# Mutating a minibinder against an abortive infection protein

The target was the abortive infection bacteriophage resistance protein from Pasteurellaceae, or possibly one domain of it.

Target sequence: MKPQKIWKSFQEQLDLLDERELVIEDKKNALGYLKKIGYYRLSGYLYSFRQIDEENPKNRLDNFISGSRFEDVKALYLFDKKLRQLALDALERIEIAL

Starting minibinder sequence: MIEEEAVEEFFEEFFELLKEFSNTTSPRASKIIKKQGFEFKVYITDRFKEEDEEIDEEDIEAFAEFFDKILEEENQ

The predicted pose of the binder on its target:
């Protein structure tokens, strides 16, 4: 695995994801999401879709699992964001009642 | 009483969220989402009550199937 050391434009970032076999059905929409969220934050959710290194299963390869879609990464991001908000709201109400 | 209603509302919203994202994503993404949902459910249940067992992939798969059945019954 090779770390990314050079600055890339948002388009170059999108091209890299495409090269690594992430399915991107609407590239303009995906580009907007990269600009809005940032690659660093999005990379945490991309990680779940990267291939597992069979020799070291705690590590992931750079390429994505076949059939992985950018829309799936977006869905995971939104799901996690909504879950966190839901948990905070619920815990606040329970703690206040106590 | 208030605590019980807040917990019930939380789980109702949680399962609706899980259903929404499981039904609108690919089968692979749905599986990842259900796995994260299960891990979250264990975590939040521990905050409500003590539940502190190690979880393997078979437990996650069983939860995903059980979750699907619960959502179907809840929609009846």
């Amino acid at each position: 695995m090779k770390p990314q050391k050079i600055w890339k434009s948002f388009q170059e970032q999108l091209d890299l994801l495409d090269e690594r076999e992430l399915v991107i059905e609407d590239k303009k929409n995906a580009l907007g999401y990269l600009k809005k969220i940032g690659y660093y934050r999005l990379s945490g959710y991309l990680y779940s879709f990267r291939q597992i290194d069979e020799e070291n299963p705690k590590n992931r390869l750079d390429n994505f699992i076949s059939g992985s879609r950018f829309e799936d990464v977006k869905a995971l991001y939104l799901f996690d964001k909504k879950l966190r908000q839901l948990a905070l709201d619920a815990l606040e109400r329970i703690e206040i009642a106590l | 009483m208030i605590e019980e209603e807040a917990v019930e509302e939380f789980f109702e919203e949680f399962f609706e969220l899980l259903k929404e994202f499981s039904n609108t994503t690919s089968p692979r993404a749905s599986k990842i989402i259900k796995k994260q949902g299960f891990e979250f459910k264990v975590y939040i249940t521990d905050r409500f009550k003590e539940e502190d067992e190690e979880i393997d992939e078979e437990d996650i798969e069983a939860f995903a199937e059980f979750f699907d059945k619960i959502l179907e019954e809840e929609n009846q």

Every structure and every effect on binding reported here came from computation, and none was measured in an experiment.

## Along the binder's helices

Between the parent sequence and a mutant with threonine in place of Ser30, the better predicted binder was the parent, by a wide margin. Ser30, in the binder's second helix, had made no lasting contact with the target, and the mutant could not be placed on the target with confidence, so the contacts did not explain the result. Threonine branches close to the backbone and may have disturbed the start of the helix. Serine stayed.

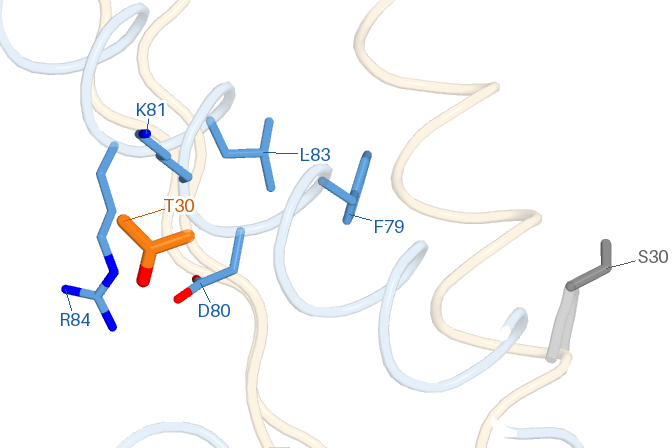
Threonine (orange) in place of the binder's Ser30 (gray), overlaid on the parent's pose, with target residues Phe79, Asp80, Lys81, Leu83 and Arg84 in blue. The close-ups each come from a single predicted structure, whose polar contacts are dashed; a bond that most other predictions lack is treated as absent in the text.

Isoleucine in place of Ala6, in the binder's first helix, seemed to help predicted binding. Alanine had reached only the target's Arg93, whereas isoleucine also lay against its Ala90 and Ile94. The larger side chain probably covered nonpolar surface that a methyl group had left open. This mutant became the parent sequence.

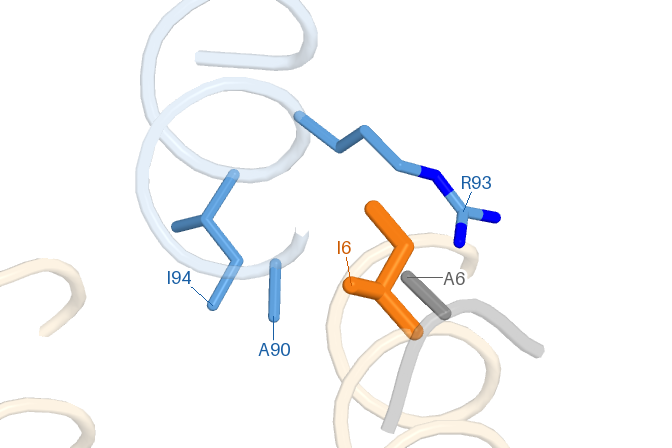
Isoleucine in place of the binder's Ala6, with target residues Ala90, Arg93 and Ile94.

A mutant with alanine in place of Gly37, in the second helix, outperformed the parent sequence in modelled binding. Glycine had only grazed the target's Phe79, and alanine rested against it. Elsewhere, the binder's Ile33 gained contact with target Ala75, and its Glu51 met target Leu91, while also nearing the like charge of target Glu95. The added methyl group may have filled a small gap and steadied the helix, since alanine favors helices far more than glycine does. The mutation was carried forward.

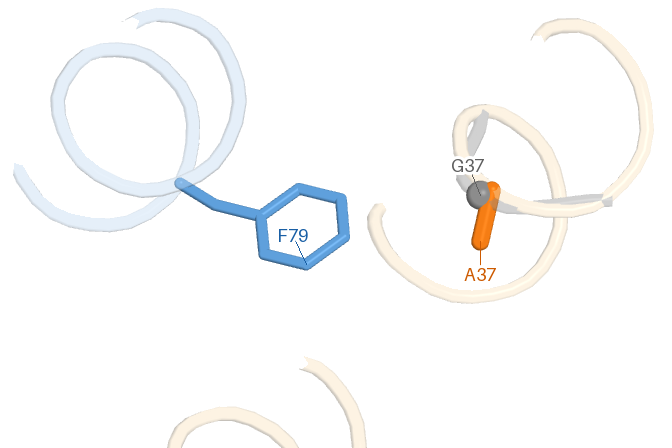
Alanine in place of the binder's Gly37, with target residue Phe79.

## The first helix opposite the target's Leu86 to Arg93

With tyrosine in place of Phe10, the binder was predicted to hold the target more weakly. Both rings lay against the target's Leu86, Ala87 and Ala90, although a distant contact between binder Asp52 and target Ile94 disappeared in the mutant. These nonpolar side chains offer a hydroxyl group no hydrogen bond, so the likely cost was drawing it out of water without compensation. Phenylalanine was retained.

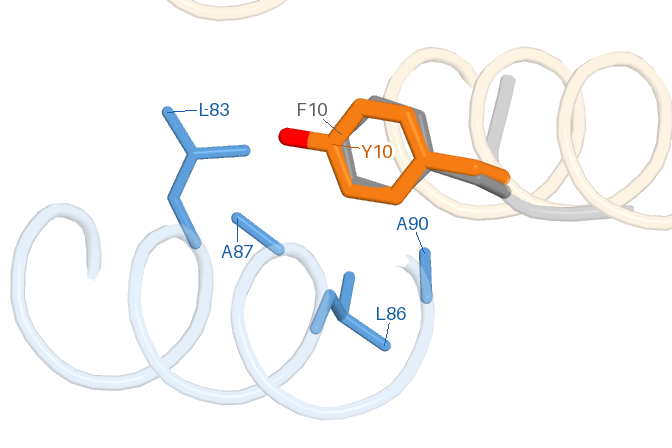
Tyrosine in place of the binder's Phe10, with target residues Leu83, Leu86, Ala87 and Ala90.

As far as computed binding went, arginine in place of the binder's Glu9 was about neutral. Glutamate had formed a salt bridge with the target's Arg93, and the mutation replaced it with a pair of nearby positive charges. That even a charge reversal mattered so little suggested that the bridge contributed little, perhaps because water screened these flexible side chains. The parent sequence was unchanged.

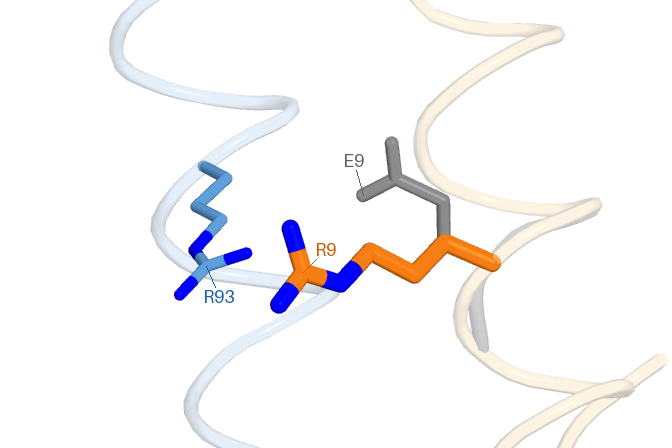
Arginine in place of the binder's Glu9, with target residue Arg93.

## The second helix opposite the target's Phe79 and Leu83

The next mutant had leucine in place of Ala37: predicted binding deteriorated sharply against the parent sequence. Leucine still touched the target's Phe79, but the binder's Phe21, Ile33 and Gln36 lost their packing against target Lys82, Ala75 and Leu76, respectively. A new backbone hydrogen bond from binder Ser26 to target Asp72 did not make up the difference. A space suited to a methyl group was apparently too tight for leucine, which may have pushed the neighboring surfaces apart. Alanine stayed.

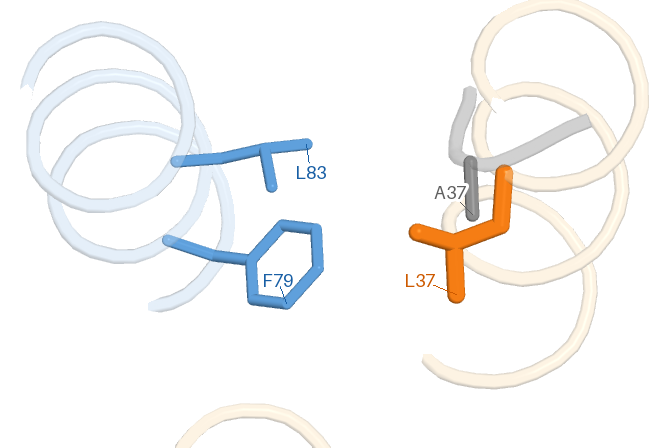
Leucine in place of the binder's Ala37, with target residues Phe79 and Leu83.

Of the parent sequence and a mutant with leucine in place of Ile33, neither was clearly the better predicted binder. Isoleucine had touched the target's Ala75, Leu76 and Phe79, and leucine kept Leu76 and Phe79. Binder Ser26 gained a backbone hydrogen bond to target Asp72, while binder Gln36 lost its contacts with target Leu76 and Asp80, and binder Asp52 left target Ile94. A nonpolar side chain of the same size seemed to serve about equally well despite these shifts. The mutation was not adopted.

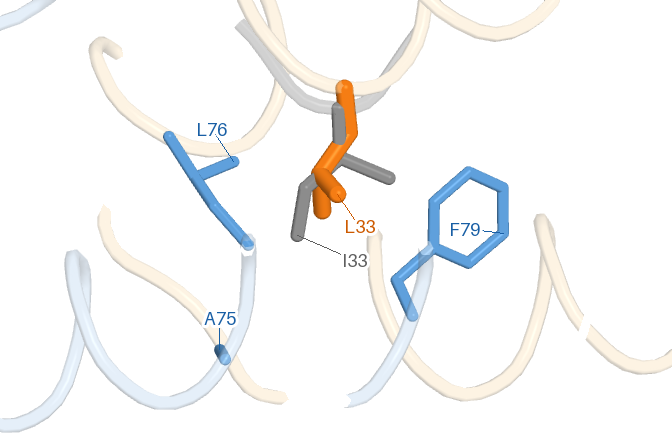
Leucine in place of the binder's Ile33, with target residues Ala75, Leu76 and Phe79.

Leucine in place of the binder's Phe40 appeared to hurt modelled binding badly. The ring had spanned the target's Leu83 and Ala87, whereas leucine met its Leu83 and Arg84 and no longer reached Ala87. Binder Ile33 also came away from target Ala75. Nonpolar character alone was evidently insufficient, and the broad, flat ring probably filled this part of the interface more completely. The parent sequence kept phenylalanine.

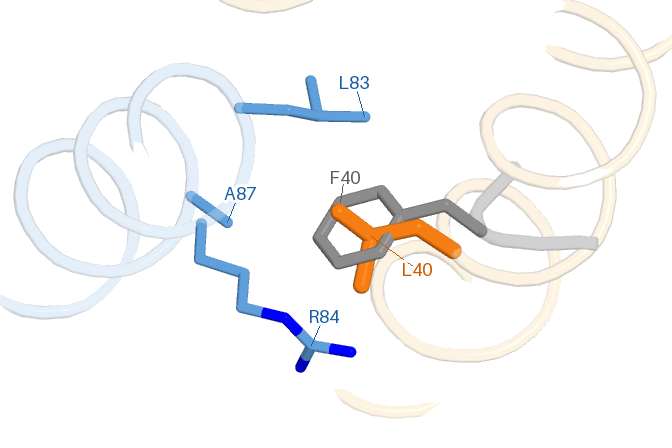
Leucine in place of the binder's Phe40, with target residues Leu83, Arg84 and Ala87.

A mutant with methionine in place of Ala37 fell far short of the parent sequence in predicted binding. Alanine had sat against the target's Phe79, but no reliable arrangement of the complex emerged with methionine, so its contacts could not be read. Taken with leucine at this position, the result suggested a size limit that even a flexible, unbranched side chain could not escape. The mutant was set aside.

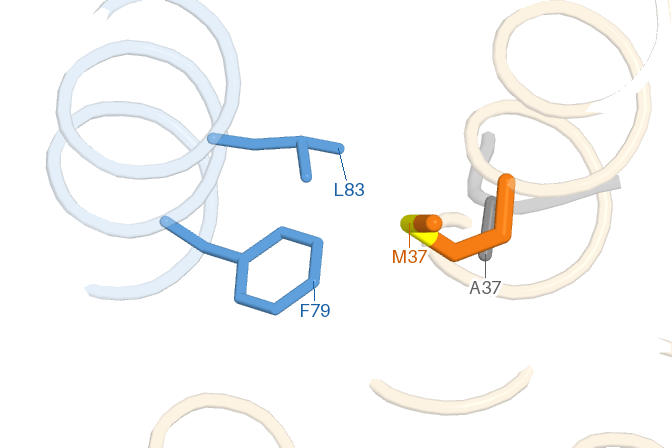
Methionine in place of the binder's Ala37, with target residues Phe79 and Leu83.

With lysine in place of Ile33, the binder was expected to bind far more weakly. Isoleucine had nestled among the target's Ala75, Leu76 and Phe79, while the mutant's placement was too uncertain to assign contacts. Burying a charged amino group in that nonpolar patch would be costly, which was a plausible cause. Isoleucine remained.

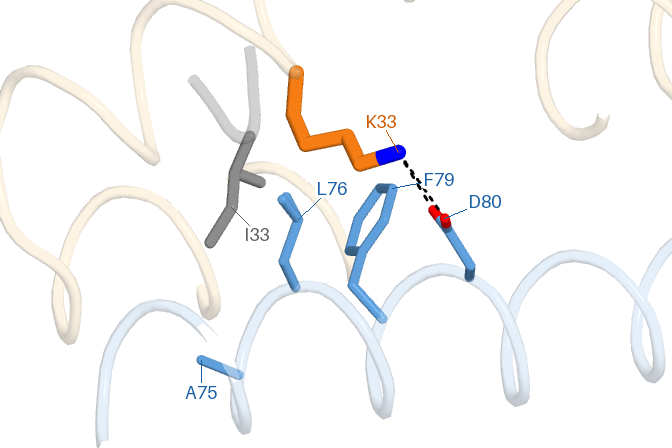
Lysine in place of the binder's Ile33, with target residues Ala75, Leu76, Phe79 and Asp80.

## The edges of the interface

For predicted binding, glutamine in place of Glu9, in the binder's first helix, was essentially neutral. The salt bridge to the target's Arg93 became a hydrogen bond to the same residue. Negative, positive and uncharged side chains had now fared alike here, implying that charge at this position counted for little. Glutamate was left in place.

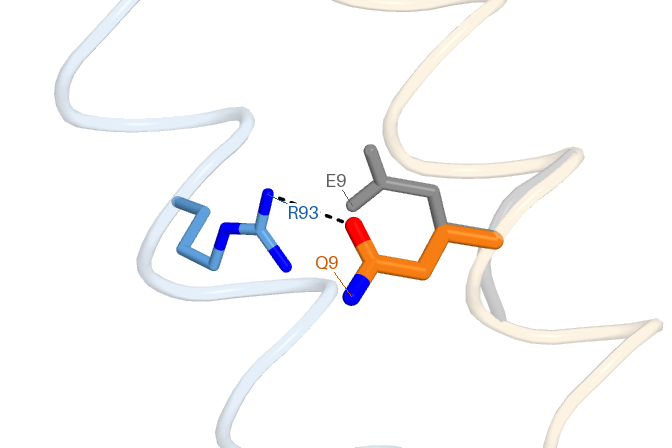
Glutamine in place of the binder's Glu9, with target residue Arg93.

Another mutant had tyrosine in place of Arg47, in the second helix: computed binding declined relative to the parent sequence. Either side chain leaned on the target's Leu91, so the local contact did not explain the decline. Farther away, binder Glu3 lost target Ala97, and binder Ile33 lost target Ala75 and Leu76. A rigid ring may have fitted less easily than a flexible chain and shifted how the binder sat. Arginine was retained.

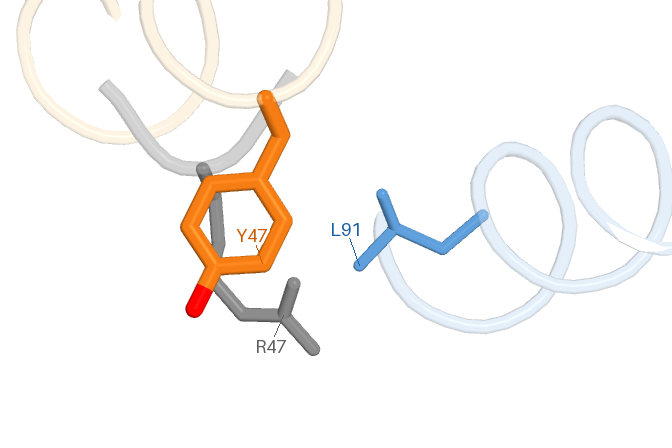
Tyrosine in place of the binder's Arg47, with target residue Leu91.

Between the parent sequence and a mutant with leucine in place of Arg28, near the start of the second helix, the better predicted binder was the mutant. Arginine had lain against the target's Phe49 and Ile65 and formed a hydrogen bond to the backbone of its Ser66. Leucine gave up that bond, kept the nonpolar contacts and added target Ser68, while the distant contact of binder Asp52 with target Ile94 lapsed. A compact hydrophobic side chain probably suited this patch better than a long, charged one. This mutant became the parent sequence.

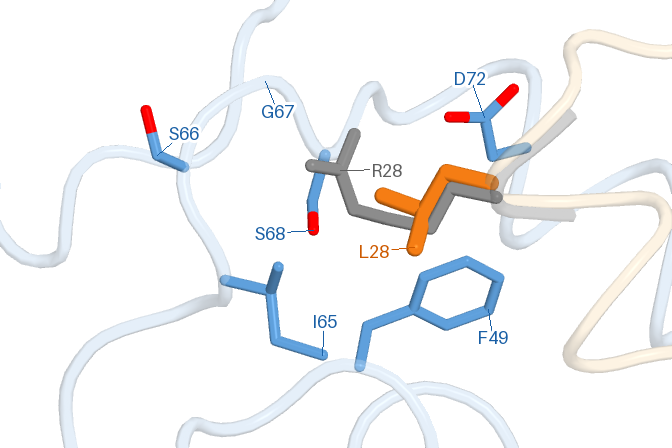
Leucine in place of the binder's Arg28, with target residues Phe49, Ile65, Ser66, Gly67, Ser68 and Asp72.

Glutamate in place of the binder's Arg47 seemed to do almost nothing to predicted binding. Like arginine, it rested on the target's Leu91, and binder Ile55 picked up a contact with target Ile94. The packing at position 47 presumably came from the flexible carbon chain that both residues have, whatever the charge at its tip. The parent sequence stood.

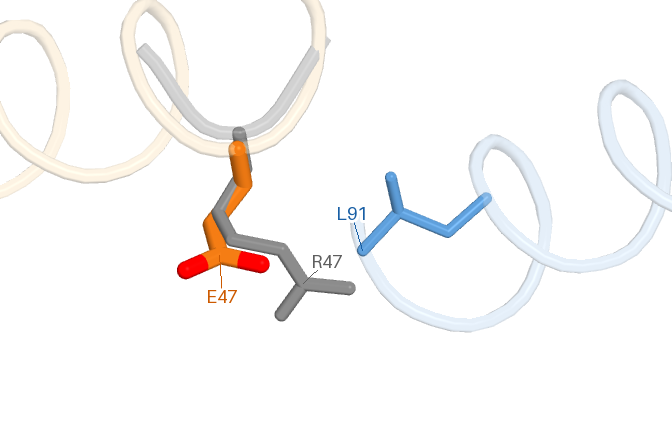
Glutamate in place of the binder's Arg47, with target residue Leu91.

## The nonpolar middle of the interface

A mutant with leucine in place of Phe10, in the first helix, greatly underperformed the parent sequence in modelled binding. In this parent the ring covered the target's Leu83, Leu86, Ala87 and Ala90, of which leucine kept only Leu86 and Ala90. Binder Ile6 also lost target Ala90 and Ile94, and binder Glu3 lost target Ala97. Binder Ala29 gained target Phe49, but binder Glu13 drew near the like charge of target Asp89. The ring seemed both to cover the nonpolar surface and to seat the start of its own helix. Phenylalanine stayed.

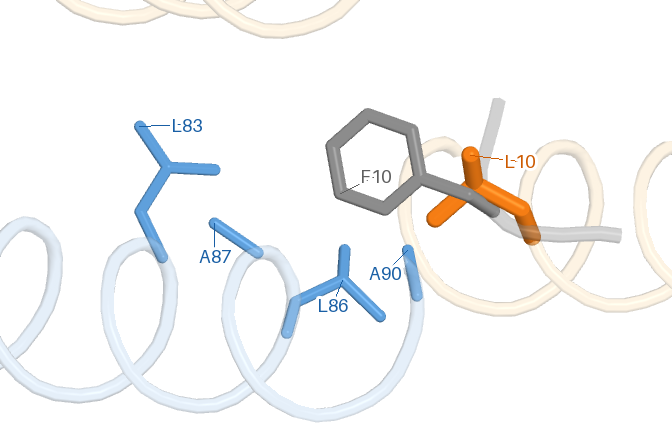
Leucine in place of the binder's Phe10, with target residues Leu83, Leu86, Ala87 and Ala90.

With tryptophan in place of Ile33, the binder was predicted to hold the target much more weakly. Tryptophan kept the target's Leu76 and Phe79 but lost its Ala75, and the surroundings rearranged. Binder Phe21 moved from target Leu78 and Lys82 to target Leu76, which binder Ile32 no longer touched. Hydrogen bonds appeared from binder Ser26 to target Asp72 and from binder Gln36 to target Ser48, yet they apparently could not offset crowding by the bulky ring. The mutation was dropped.

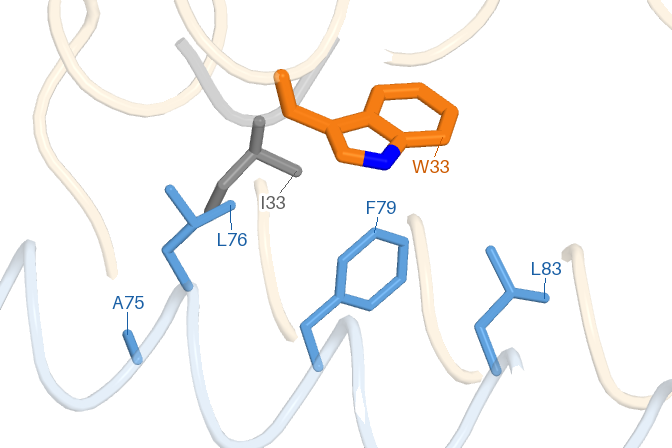
Tryptophan in place of the binder's Ile33, with target residues Ala75, Leu76, Phe79 and Leu83.

## The whole interface

The best design carried isoleucine in place of Ala6, leucine in place of Arg28 and alanine in place of Gly37. Its predicted binding was far better than that of the starting design, and its interface was modelled with confidence.

Final sequence: MIEEEIVEEFFEEFFELLKEFSNTTSPLASKIIKKQAFEFKVYITDRFKEEDEEIDEEDIEAFAEFFDKILEEENQ

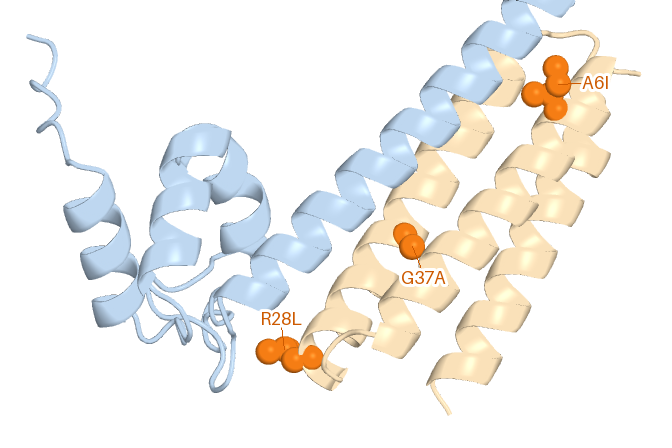
The whole final complex, with the target in pale blue, the binder in pale orange and the side chains that differ from the start as orange spheres.

The predictions favored a binder that closely matched the target's nonpolar helical face from Ala75 to Ile94. Phenylalanine was preferred at binder positions 10 and 40, over target Leu83 and Ala87. Around target Phe79, the preferred fit was isoleucine or leucine at binder position 33 and alanine at 37. Toward the ends, the predictions favored isoleucine at binder position 6, against target Ala90 and Ile94, and leucine at 28, against target Phe49 and Ile65. The binder's Phe14, Leu17, Phe21, Ile32 and Phe48 also lined the modelled interface, but their preferences went untested.

Charge at binder positions 9 and 47 made little computed difference. The predictions disfavored leucine at binder positions 10 and 40, tyrosine at 10 and 47, lysine or tryptophan at 33, leucine or methionine at 37 and, for unclear reasons, threonine at 30. Overall, they rewarded added nonpolar bulk only where there appeared to be room for it.